Researcher: A glutamine on one of the target's helices meets histidine, tryptophan and isoleucine side chains from our 76-residue minibinder. The target is methylglyoxal synthase from Reinekea thalattae.

Target: MKGKRNIALVAHDNKKKDLVEWAMQKQPLFETIGIFATGTTGRLIEEALGRPVQKLLSGPLGGDQQIGAKIAEGEIDLLIFFWDPLEPQPHDPDIKALLRIAALYNIPVACNRASADFMIHSPLLHEGYEREAPDFSLYTERQVATLS

Starting binder: HDDDDDDDEEEELLEELEKEALAKYNEYRERFGPDAEETHEIHWELITVLILRGEIKKAKEVIDERAAEIEAELAQ

The two are predicted to dock like this:
């Protein structure tokens, strides 16, 4: 069946502390789950948890795009992405694009502590849950119908 | 031969979207620099199309190439 699950932990600068605190509080629930994180966030989580984290590029250098590619490859199964909804630019290209890719590949996404709590407490996390695969044919059919 | 024609149409649409995104990415990269917000946005459009085409290795290469270009500019 499916191998080990991996989770991506992503935060904007002003949400990194919140994400690290959440991870410290909840890590007993995901000790066997691999962790990906972007640059500085990855270092902070590795130091706080005392366990290895696969560190990607920083966000400005393309770390979020690396997460998107790994979701598409099936390497990342879950996404926790804390961002500040009070930022003047709530339509950050990384937020929009990464959420789109996660939705397309049907991976669970949590954008706040409450959702992350529900995600990590779910028995589905450890029960071999099989996600429905993406179906790109519906996208193509919409484009053809629009053009006719 | 199930749906071979449909597969061709899908590939042609995605190929055209990639050509458009790549051209815009190269234009914005030259005009505004590789780390500009406008370039970052079209970079995402290009990466997304590459993923949809199953070109994951190429997407990773474009990501790394942009990162290297940004780092080179900062060193100047």
């Amino acid at each position: 069946m499916k191998g080990k699950r991996n989770i991506a932990l992503v935060a904007h600068d002003n949400k990194k502390k919140d994400l690290v605190e959440w991870a410290m509080q909840k890590q007993p629930l995901f000790e066997t789950i691999g962790i990906f994180a972007t640059g500085t966030t990855g270092r902070l989580i590795e130091e706080a948890l005392g366990r290895p984290v696969q560190k990607l590029l920083s966000g400005p250098l393309g770390g979020d795009q690396q997460i998107g590619a790994k979701i598409a490859e099936g390497e990342i199964d879950l996404l926790i992405f804390f961002w500040d909804p009070l930022e003047p630019q709530p339509h950050d290209p990384d937020i929009k694009a990464l959420l789109r890719i996660a939705a397309l590949y049907n991976i669970p996404v949590a954008c706040n502590r409450a959702s992350a709590d529900f995600m990590i407490h779910s028995p589905l996390l450890h029960e071999g849950y099989e996600r429905e695969a993406p179906d790109f044919s519906l996208y193509t059919e919409r484009q053809v119908a629009t053009l006719s | 031969h199930d749906d071979d024609d449909d597969d061709d149409e899908e590939e042609e649409l995605l190929e055209e979207l990639e050509k458009e995104a790549l051209a815009k990415y190269n234009e914005y990269r030259e005009r505004f620099g590789p780390d500009a917000e406008e370039t970052h946005e079209i970079h995402w459009e290009l990466i997304t199309v590459l993923i949809l085409r199953g070109e994951i290795k190429k997407a990773k290469e474009v990501i790394d190439e942009r990162a290297a270009e940004i780092e080179a500019e900062l060193a100047q």

Modeller: That is the target's Gln65. All structures and binding outcomes here are predictions, and experiments might disagree. Each design alters the best binder so far, the template.

Researcher: Binder Ile70, in helix 3, rests against target Leu61. What does Ile70Leu do?

Modeller: It ranks about the same, so the template stays. Leucine also meets Leu61, suggesting that either branched hydrocarbon suits this spot.

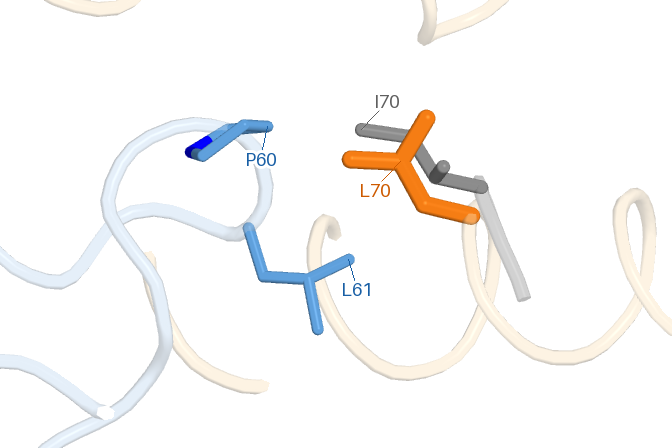
Ile70Leu beside Pro60 and Leu61, with the old side chain gray, the new one orange and target residues blue. Throughout, dashed lines are the polar contacts of just the one model drawn; the description keeps to bonds found in a majority of the models.

Researcher: And Glu10Tyr+Ala59Val? Glu10 touches target Thr140, while Ala59 has no lasting contact.

Modeller: Predicted affinity rises, and this becomes the template. Tyr10 lies against target Tyr139 and Thr140, and Val59 grazes target Ala69. Added nonpolar contact may help, but neither substitution can be credited alone.

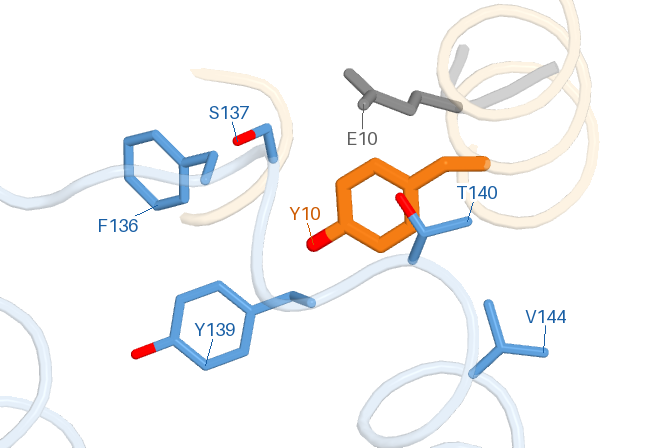
Glu10Tyr near target Phe136, Tyr139 and Thr140.

Researcher: Leu13Phe+Val59Lys changes that valine by target Ala69 and a leucine touching target Val144. What follows?

Modeller: It ranks far worse. The binder cannot be placed reliably, so its contacts are unknown. Extra bulk at 13 or a poorly accommodated charge at 59 could be responsible.

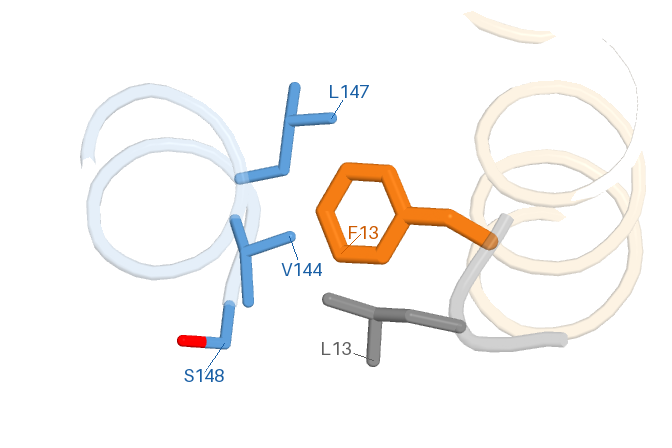
Leu13Phe, overlaid on the earlier pose, near target Val144, Leu147 and Ser148.

Researcher: Trp44, in binder helix 2, nestles among target Asp64, Gln65, Pro93, Asp94, Ala97, Leu98 and Ile101, and hydrogen-bonds to Asp94. How does Trp44Phe fare?

Modeller: Predicted affinity falls steeply. Phenylalanine stays in the pocket but loses Pro93, Ile101 and the hydrogen bond. The site probably needs both the breadth of tryptophan's ring and its NH donor.

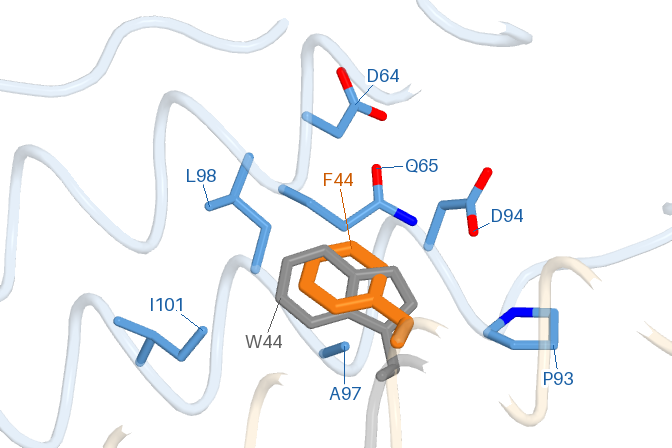
Trp44Phe among target Gln65, Pro93, Asp94 and Ile101.

Researcher: What about Leu14Met, at a helix 1 position with no persistent target contact?

Modeller: The ranking is essentially unchanged, and leucine stays. Methionine makes no lasting contact either, which may be why.

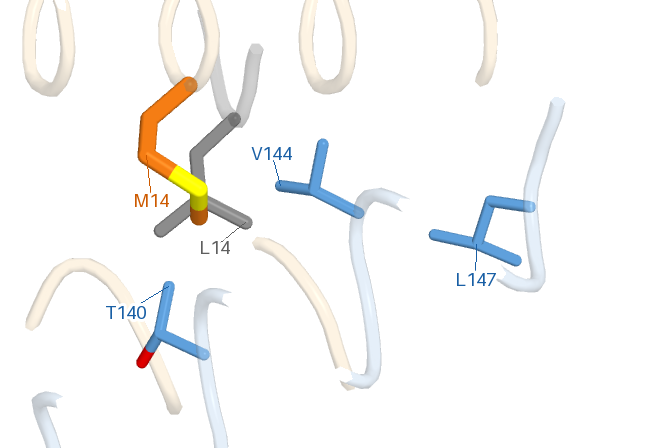
Leu14Met with target Thr140, Val144 and Leu147.

Researcher: Leu13Phe+Glu71Tyr replaces residues touching target Val144 and Leu61, respectively. How does it compare?

Modeller: It is inferior by the score. Neither new ring holds a target contact, so lost packing may explain it. The steeper fall with Leu13Phe+Val59Lys hints that the lysine did harm there.

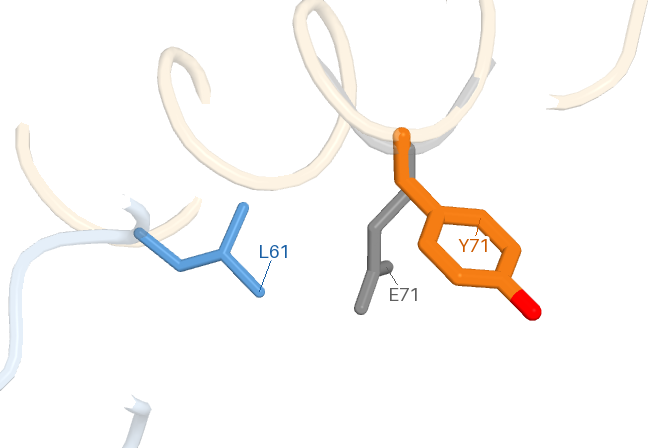
Glu71Tyr near target Leu61.

Researcher: Binder His40, in helix 2, hydrogen-bonds to target Gln65 and Asp94. What happens with His40Ala?

Modeller: It ranks worse. Alanine's methyl group cannot form either bond and no longer engages the target, so that polar link appears useful.

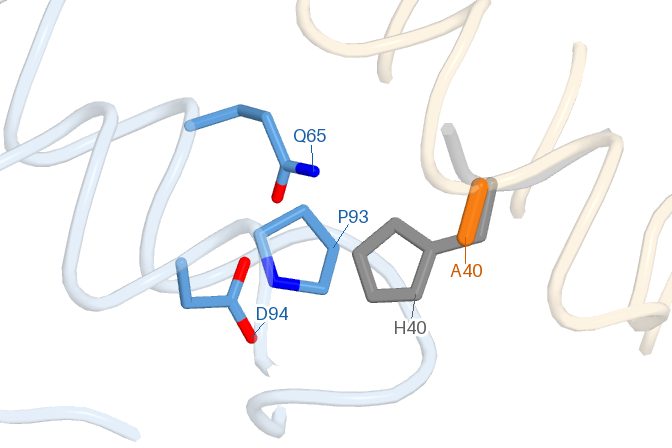
His40Ala beside target Gln65, Pro93 and Asp94.

Researcher: And Trp44Lys, replacing the ring that sits between target Asp94 and Ile101?

Modeller: It is far inferior by the score, and no dependable binding arrangement emerges. Lysine could in principle pair with an aspartate, but a slender charged chain probably cannot cover the pocket's nonpolar walls.

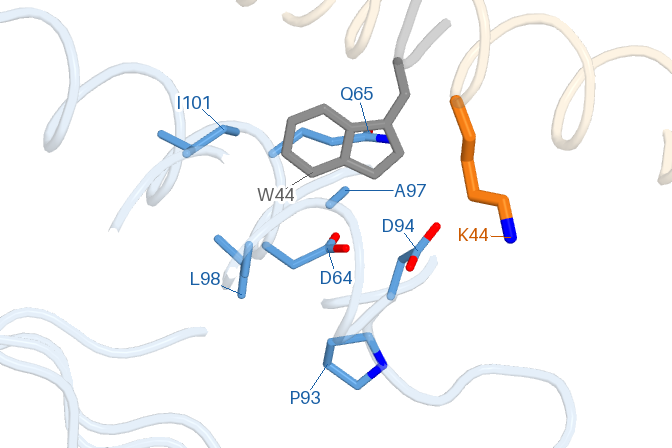
Trp44Lys with target Asp64, Asp94, Leu98 and Ile101.

Researcher: Binder Ile51 contacts target Ala72 and Tyr105, and binder Ala67 contacts target Leu61. What comes of Ile51Leu+Ala67Pro?

Modeller: Predicted affinity falls sharply, and the binder's placement is uncertain. Proline lacks a backbone NH and may disrupt helix 3, though leucine's different branching could also matter.

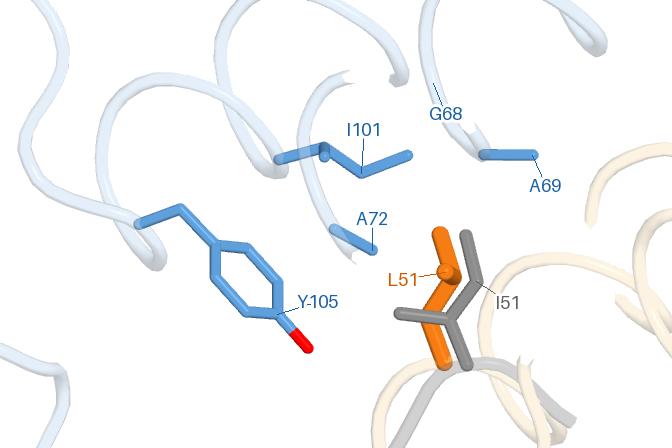
Ile51Leu, overlaid on the earlier pose, near target Ala72, Ile101 and Tyr105.

Researcher: What of His43Asp+Leu52Phe? His43 leans on and hydrogen-bonds to target Gln65, and Leu52 meets target Phe136.

Modeller: This design ranks much worse. Asp43 keeps the bond without the packing, and Phe52 meets target Leu104 instead. Binder Arg66 gains a bond to Gln65 as His40 loses its own, and Ile51 leaves target Ala72 and Tyr105. Either substitution may have unsettled helix 2.

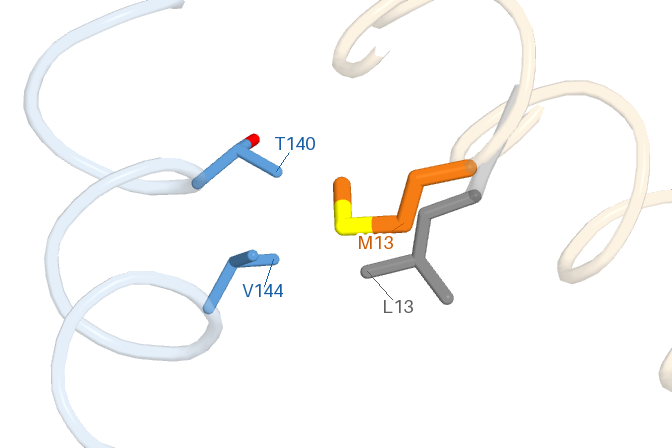
Leu13Met near target Thr140 and Val144.

Researcher: Separately from that pair, and on the same template, what does Leu13Met do where leucine touches target Val144?

Modeller: Predicted affinity is about level, and the template stands, taking neither this substitution nor His43Asp+Leu52Phe. Methionine gives up the Val144 contact, which suggests that it contributes little.

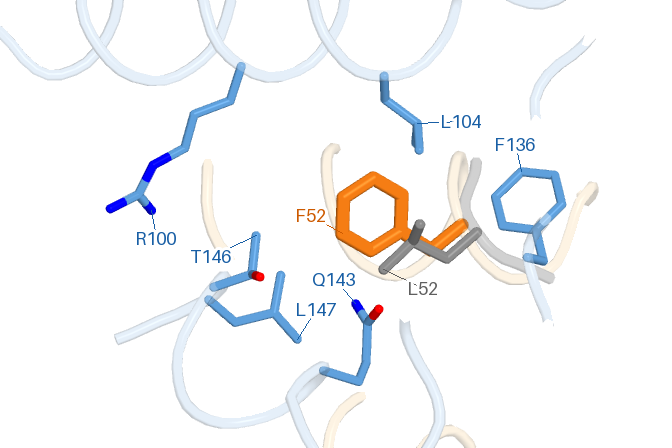
Leu52Phe among target Arg100, Leu104 and Phe136.

Researcher: Binder Arg66 hydrogen-bonds to the backbone of target Pro60, while Leu52 sits against target Phe136. How does Leu52Glu+Arg66Thr do?

Modeller: It ranks far worse, with no trustworthy pose. Plausibly, a carboxylate is unwelcome beside Phe136, threonine is too short to reach the target's loop, or both.

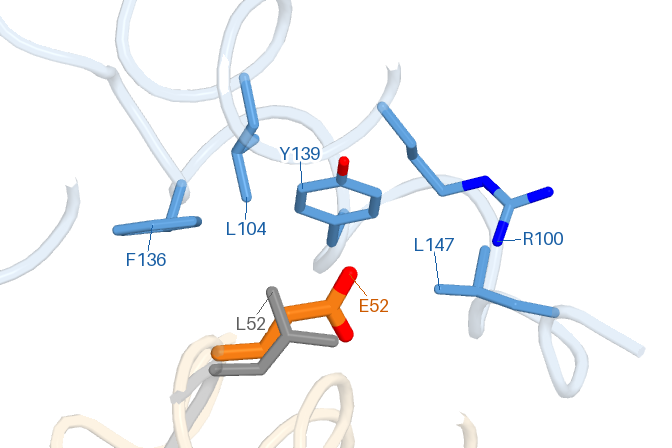
Leu52Glu near target Arg100, Leu104 and Phe136.

Researcher: What does Ile70Lys do where isoleucine covers target Leu61?

Modeller: Predicted affinity falls a long way. The lysine trades that contact for a bond to target Pro60's backbone. Binder Arg66 loses its bond there, and His40 and His43 lose theirs to target Gln65. Since leucine is tolerated, position 70 seems to need a nonpolar side chain.

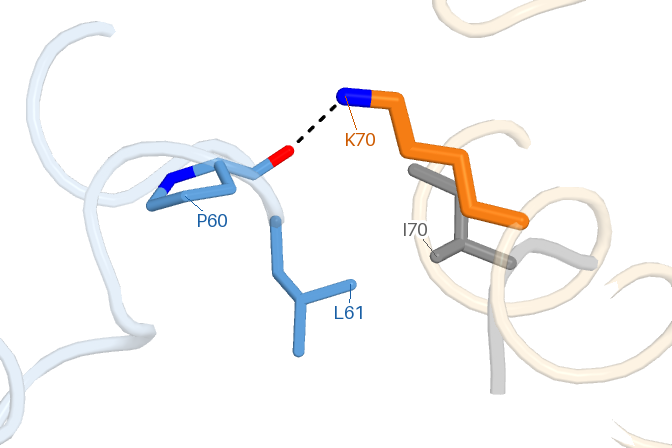
Ile70Lys beside target Pro60 and Leu61.

Researcher: And Glu37Asn+Arg66Met? Glu37 has no stable target partner, and Arg66 bonds to target Pro60.

Modeller: It is markedly inferior by the score. Asn37 reaches target Pro90, but Met66 holds no contact, and binder His40 loses both hydrogen bonds. Removing arginine's donor group is a plausible cause, although no design changes Arg66 alone.

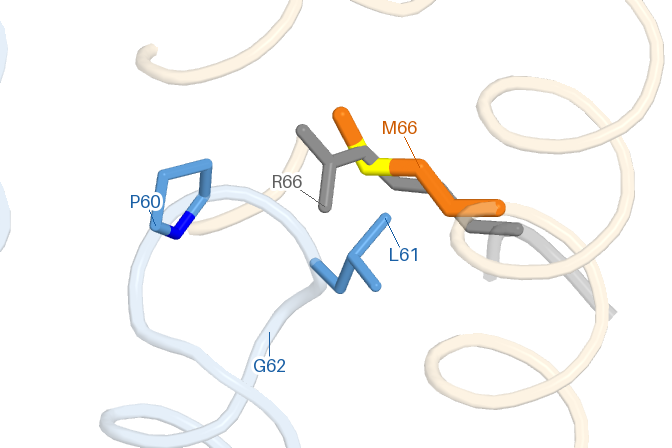
Arg66Met by target Pro60, Leu61 and Gly62.

Researcher: Binder Lys60, in helix 3, forms a salt bridge with target Glu73. What is the result of Lys60Tyr?

Modeller: It is superior by the score and becomes the template. Tyrosine lies against target Ala69 and Glu73 and hydrogen-bonds to target Lys70 and Glu73, while binder His43 loses its bond to Gln65. A neutral ring with a hydroxyl probably suits this patch of mixed charge better than another lysine.

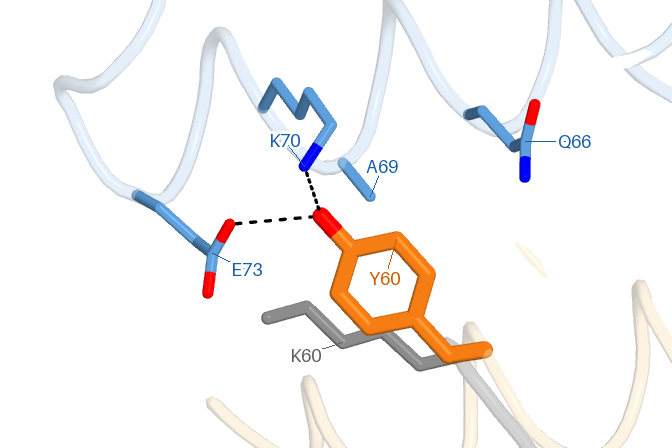
Lys60Tyr among target Gln66, Ala69, Lys70 and Glu73.

Researcher: His40 now bonds to target Asp94, and His43 rests on target Gln65. What about His40Gln+His43Glu?

Modeller: Predicted affinity falls. Gln40 keeps the Asp94 bond and Glu43 bonds to Gln65, so hydrogen bonding does not explain it. Lost ring packing or added negative charge might.

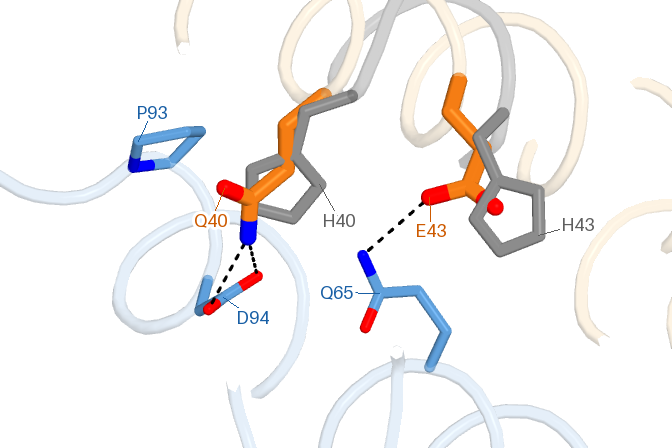
His40Gln+His43Glu beside target Gln65, Pro93 and Asp94.

Researcher: In this template, Tyr10 touches target Phe136, Tyr139 and Thr140, while Glu16 has no regular contact. How does Tyr10Leu+Glu16Lys rank?

Modeller: About equally, so it is not carried forward. Neither new residue engages the target, and binder His43 regains its Gln65 bond. The tyrosine's packing may be dispensable, or its loss may be offset.

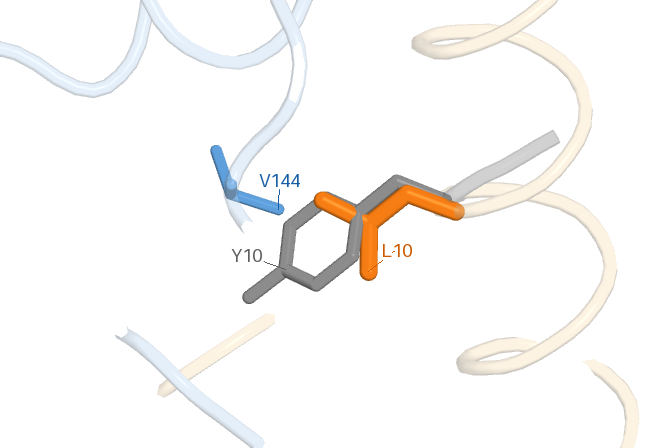
Tyr10Leu near target Val144, with the old binder overlaid on the new pose.

Researcher: Trp44Gln+Asp64Ile replaces the pocket tryptophan bonded to target Asp94 and the binder's own Asp64, which brushes target Leu57 and Gln66. What happens?

Modeller: It ranks far worse. Ile64 brushes the same residues, but Gln44 keeps only target Gln65, Pro93 and Ala97. Binder His40 gains packing against Asp94, and Ile51 exchanges target Ala72 for Ile101. An underfilled pocket is the likeliest cause, given the other Trp44 substitutions.

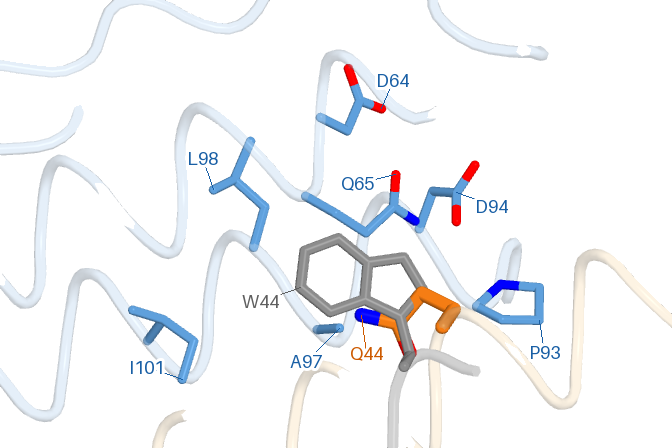
Trp44Gln among target Gln65, Pro93, Asp94 and Ala97.

Researcher: Which design is best overall?

Modeller: The one carrying Glu10Tyr+Ala59Val+Lys60Tyr, which ranks far better than the start and has a confidently predicted interface.

Final binder: HDDDDDDDEYEELLEELEKEALAKYNEYRERFGPDAEETHEIHWELITVLILRGEIKKVYEVIDERAAEIEAELAQ

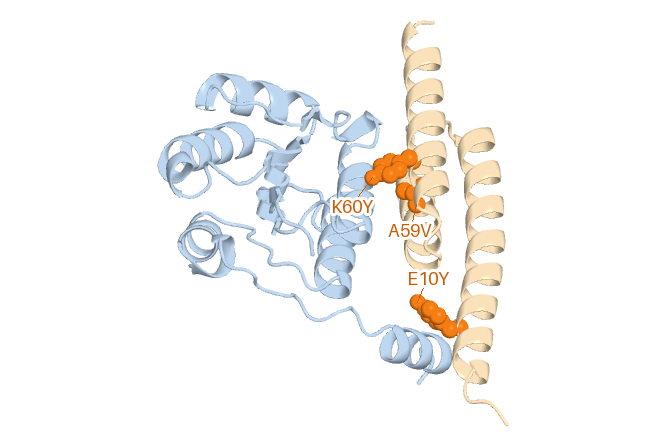
The final complex, with the target pale blue, the binder pale orange and the side chains from Glu10Tyr+Ala59Val+Lys60Tyr as orange spheres.

Researcher: So what does this target want from a binder?

Modeller: The predictions favor tryptophan at binder position 44, filling the pocket and bonding to target Asp94, supported by histidine at 40. They favor tyrosine at 60 against target Lys70 and Glu73, and isoleucine or leucine at 70 against target Leu61. Paired substitutions give less direct support for keeping binder His43, Ile51, Leu52 and Arg66, while helix 1 is more permissive. The predictions argue against smaller residues at 44 and lysine at 70 and, more tentatively, against acids at 43 or 52, lysine at 59 and proline within helix 3.